Engineer: The target is a chagasin domain-containing protein from Comamonadaceae, of the I42 proteinase inhibitor family.

Target sequence: MACTHIDAQTTGAAPRSSNDSPIPAASHGSISESNAAVFKACAVAPTANGACPLDAVFGLFKLAPNNDVLDFKVSNTVPRAINQNYGWILKLNQKTGKVRVLERMTLPETPKTWGAGGQPYGTSADRKTLSLDVTLTIYDGTISKSWDVANGDPPGHYLISAYVEDSAPVQFEFDVIDPR

Starting minibinder: MSEEEKERRRARLRGYIVQELAFLEYEREANGEPFSPEELAEIREELYREAEREGGVSREEFDEVFDEVVR

What is the site like?

Analyst: It is mostly strands, with the target's hydrophobic V57, F72 and I89 bordered by charged D55, D68, K91 and D140. The binder lays its first helix across them. All structures and outcomes here are computed predictions, with no laboratory measurement behind them.

Engineer: Does the candidate with G55->I, in the binder's second helix, show enhanced predicted affinity over the start?

Analyst: Yes, enhanced, so it becomes the running best. Neither side chain keeps contact with the target, but binder R12 gains a salt bridge to target D140. Replacing flexible glycine may steady the helices, though that is an inference.

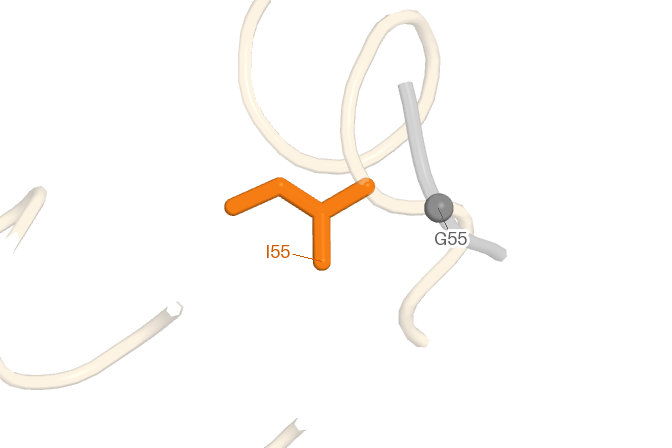
G55->I, with no target residue near enough to draw; close-ups show old side chains in gray, new ones in orange and target residues in blue. Here and below, any dashes link polar atoms that lie close in one sampled model; a bond that most other predictions lack is treated as absent in the text.

Engineer: If we swap in F23->Y and Y26->A, both in the first helix, does the binder hold on differently?

Analyst: Yes, it is predicted to lose much of its hold, so both are dropped. Binder F23 normally rests against target D55, A56, V57, I89 and K91, and Y26 against V57. The candidate has no reliable placement, so contacts cannot tell us which mutation is responsible.

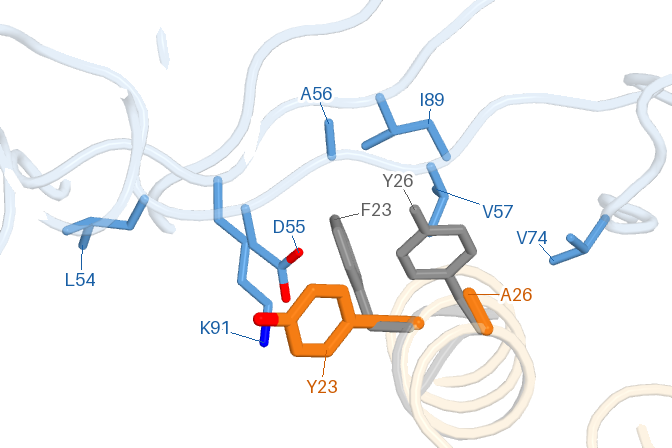
F23->Y and Y26->A laid onto the earlier pose, near target V57, I89 and K91.

Engineer: What do G15->M and V18->I in that helix do to the strength of the complex?

Analyst: They are predicted to strengthen it, and both join the running best. Where glycine only grazes target V69, methionine lies against V69 and I89. Isoleucine retains valine's contacts with target D71 and F72. The binder repositions, and its Q19 also reaches target I89. Fuller hydrophobic coverage is a plausible reason, but the credit belongs to the pair.

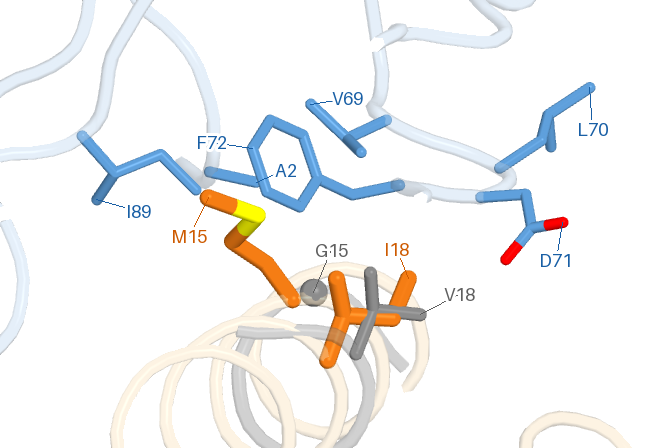
G15->M and V18->I near target V69, D71, F72 and I89.

Engineer: Quick check on A11->V with R12->K, earlier in the helix: gain, loss or wash?

Analyst: A large predicted loss, so neither stays. Valine gives up alanine's faint contact with target D68. Lysine keeps the salt bridge to target D140 but loses arginine's close fit against it. The binder moves, forming contacts farther along while its R14, M15 and I18 lose target L70, I89 and D71 respectively. Either mutation could be the cause.

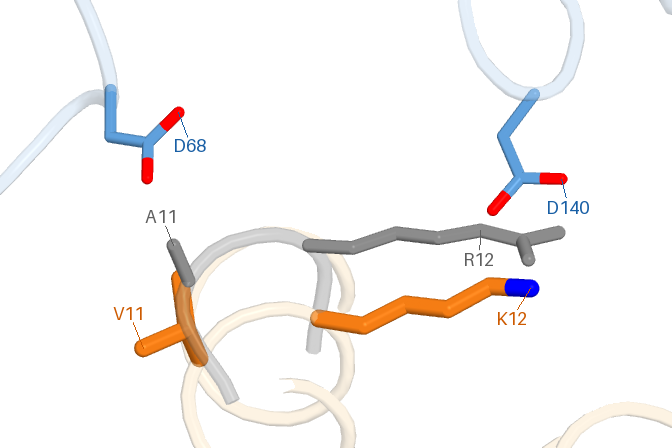
A11->V and R12->K near target D68 and D140.

Engineer: Does F23->Y, with N31->Y in the following loop, leave binding intact?

Analyst: No, predicted binding is impaired, and the running best stands. Binder Y31 reaches target V74 and N76, which asparagine does not. Y23 hydrogen-bonds to the backbone of target K91 but loses I89 and T142, and binder Q19 loses I89 too. Both candidates containing Y23 fare poorly, suggesting a hydroxyl fits badly there, though neither isolates it.

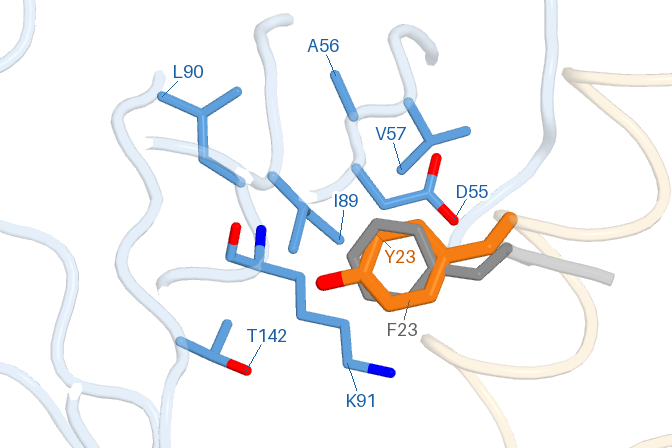
F23->Y among target D55, V57, I89, K91 and T142.

Engineer: Is A11->F with Q19->Y, both in the first helix, something I'd regret ordering?

Analyst: Probably; predicted binding gets far worse, so both go. Phenylalanine leans more firmly than alanine on target D68. Tyrosine keeps target I89 but forfeits glutamine's hydrogen bonds to T142 and the D140 backbone. The binder moves, and its R14, M15 and I18 again lose contacts. The added bulk may unseat the helix.

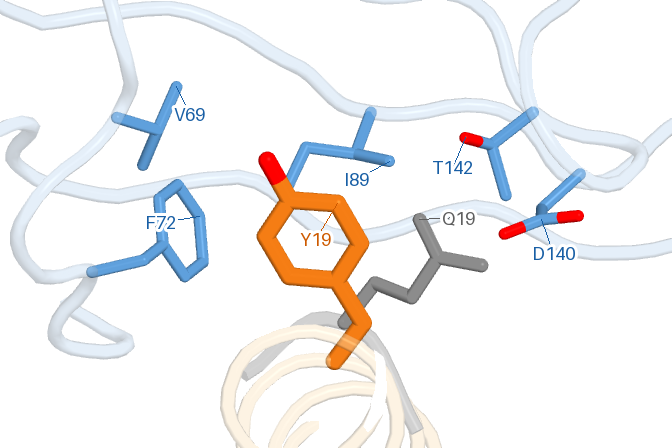
Q19->Y near target I89, D140 and T142.

Engineer: Does E46->A, in the second helix, enhance affinity over the running best?

Analyst: No, predicted affinity is comparable, and it is not kept. The binder's placement changes, but neither residue engages the target consistently.

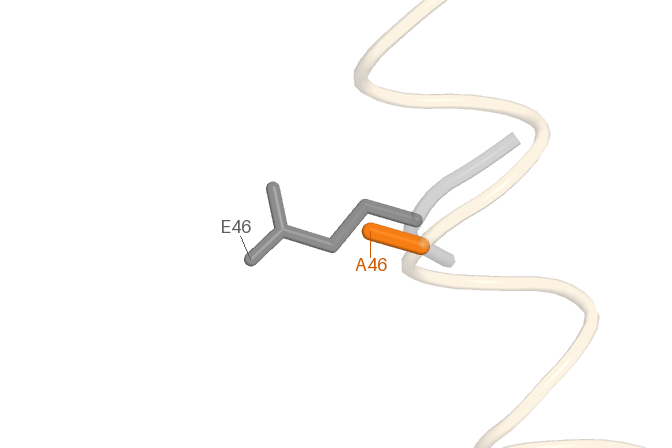
E46->A, with no target residue within drawing range.

Engineer: If we swap in Y26->A alone, does the hold change?

Analyst: Yes, it is predicted to hold better, making this the running best. Tyrosine covers target A56, V57 and V74, whereas alanine just brushes V57, and binder I18 gains target V69. Removing the ring may let the helix settle better. This also points toward F23->Y in the earlier pairing, although the surrounding design has since changed.

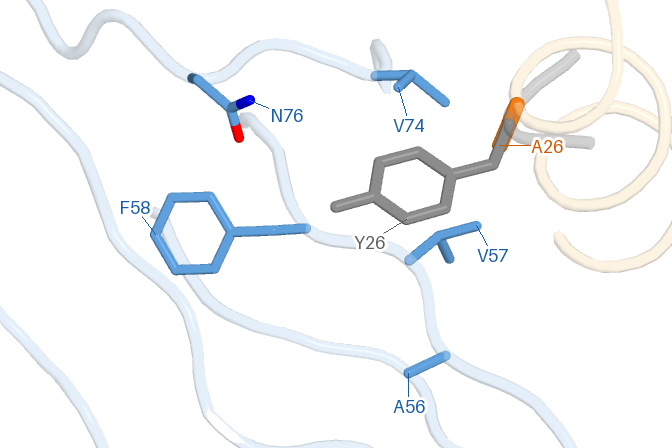
Y26->A near target A56, V57 and V74.

Engineer: What does neighboring E25->Q do to the complex's strength?

Analyst: Nothing notable in the prediction, so E25 stays. Glutamine loses glutamate's contact with target V74, which apparently contributes little.

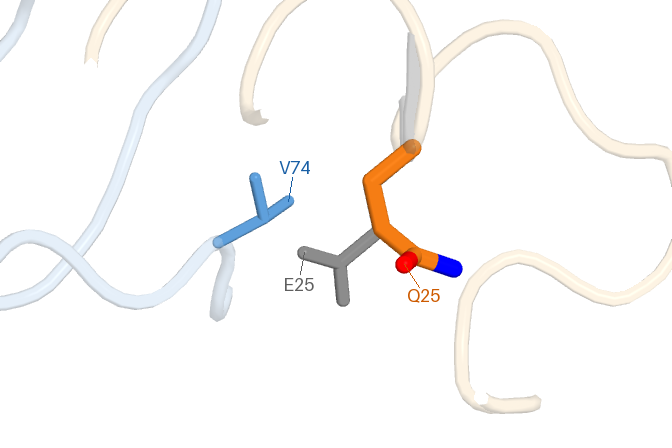
E25->Q beside target V74.

Engineer: And A11->K: gain, loss or wash?

Analyst: A predicted loss, so alanine stays. Lysine forms a salt bridge with target D68, but binder R8 loses its own bridge to that residue, and position 11's backbone hydrogen bond to target T4 disappears. The new bridge seems merely to displace an existing one.

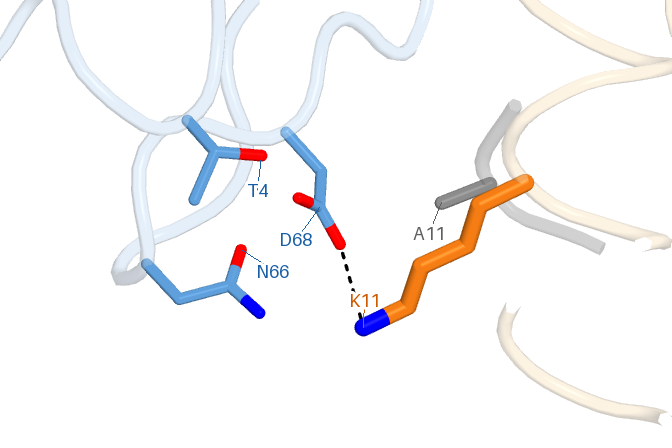
A11->K near target T4, N66 and D68.

Engineer: Does Y16->W, in the first helix, leave binding intact?

Analyst: No, the prediction has binding impaired, and it is discarded. Tyrosine skims target D140, while tryptophan contacts target M1. Binder R12 loses its close fit against D140, and Q19 its hydrogen bond to that backbone. The bigger ring may disturb this polar cluster.

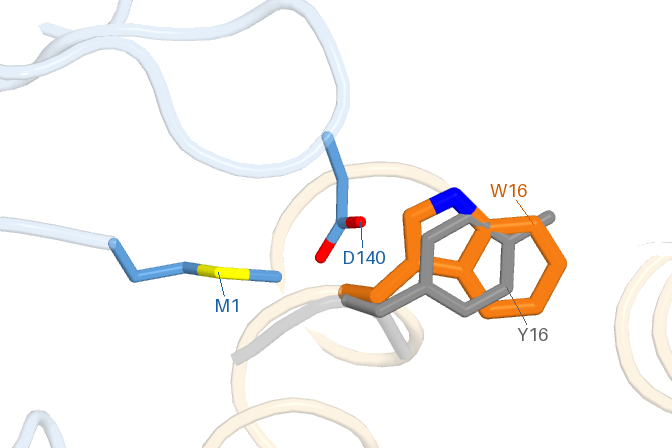
Y16->W near target M1 and D140.

Engineer: Would I regret E27->R, late in that helix?

Analyst: Not really; predicted binding is unchanged, though it is not adopted. Glutamate sits near the like-charged target D55, and arginine turns that into a salt bridge. Water may screen the charges here, but the contacts alone do not explain the flat result.

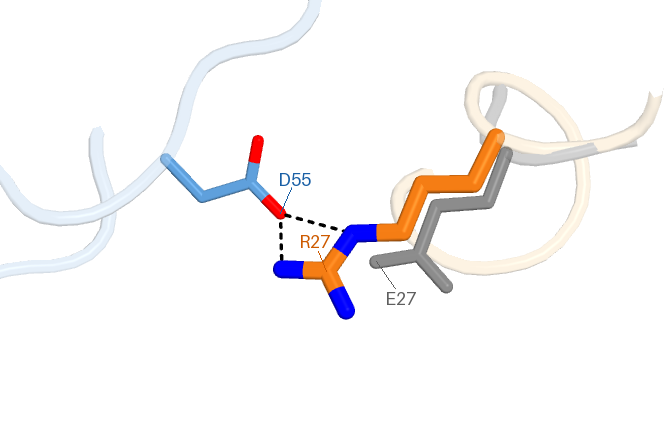
E27->R beside target D55.

Engineer: Does R12->Q enhance affinity?

Analyst: No, predicted affinity is diminished, so R12 remains. Arginine lies against target T4 and D140, with a backbone hydrogen bond to the former and a salt bridge to the latter. Neutral glutamine maintains none of this, the binder moves, and its Q19 loses the D140 backbone bond. Since lysine also appears in a weaker candidate, arginine's shape may matter alongside its charge.

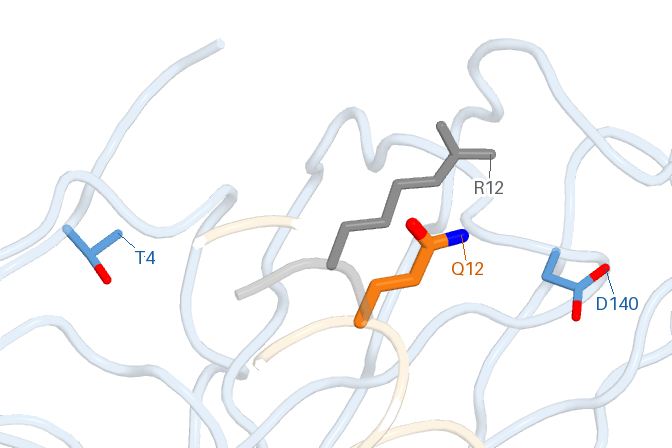
R12->Q near target T4 and D140.

Engineer: If we swap in M15->F with E27->R, does it hold any differently?

Analyst: Not really; the predicted hold is much the same, and the running best stands. Phenylalanine keeps methionine's contacts with target V69 and I89 and adds I6, while arginine again bridges to target D55. Binder E20 gains a salt bridge to target K91, but Q19 loses its D140 backbone bond. As E27->R alone is neutral, phenylalanine looks tolerated.

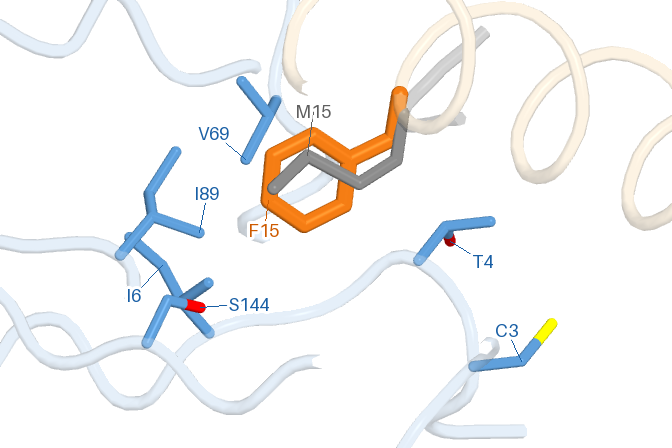
M15->F near target I6, V69 and I89.

Engineer: What does E25->D do to the complex's strength?

Analyst: Nothing notable is predicted, so it is left out. The shorter aspartate almost loses touch with target V74, again suggesting that contact is dispensable.

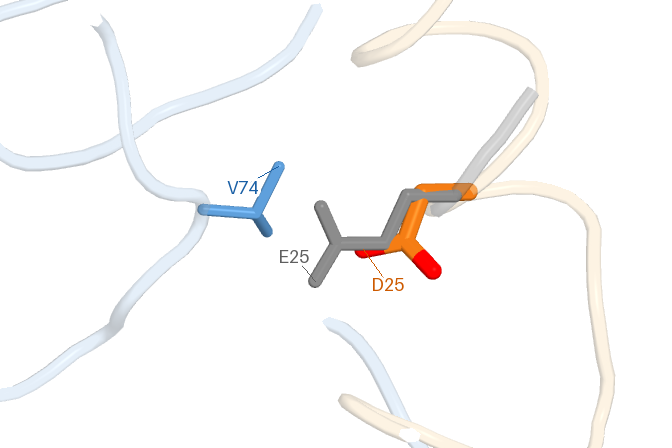
E25->D beside target V74.

Engineer: Which design is best overall?

Analyst: The one carrying G15->M, V18->I, Y26->A and G55->I. It is predicted to bind far better than the start, with a confidently modelled interface.

Final sequence: MSEEEKERRRARLRMYIIQELAFLEAEREANGEPFSPEELAEIREELYREAEREIGVSREEFDEVFDEVVR

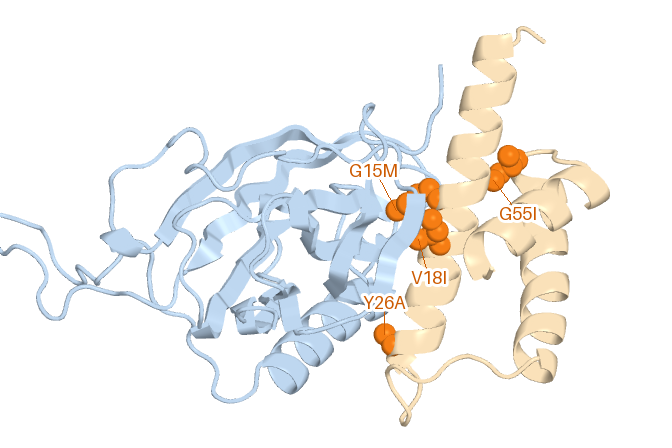
The final complex, with the target in pale blue, the binder in pale orange and side chains that differ from the start as orange spheres.

Engineer: What does this target want from a binder?

Analyst: The predictions favor a helix with a hydrophobic face: methionine or phenylalanine at 15 over target V69 and I89, I18 and A22 against target F72, and F23 spanning target V57 and I89. Polar groups flank it. Binder R8 and R12 pair with target D68 and D140, R14 hydrogen-bonds to the target's L70 backbone, and Q19 to target T142 and the D140 backbone.

They also favor alanine at binder positions 11 and 26, and isoleucine over glycine at 55, away from the interface. The substitutions tried at 25, 27 and 46 make little difference. They disfavor replacing R12, or putting lysine at 11 or tryptophan at 16. Tyrosine at 19 or 23 and valine or phenylalanine at 11 look risky, though they appear only in pairs. An added contact or salt bridge is no assurance of better predicted binding, especially when existing ones are lost.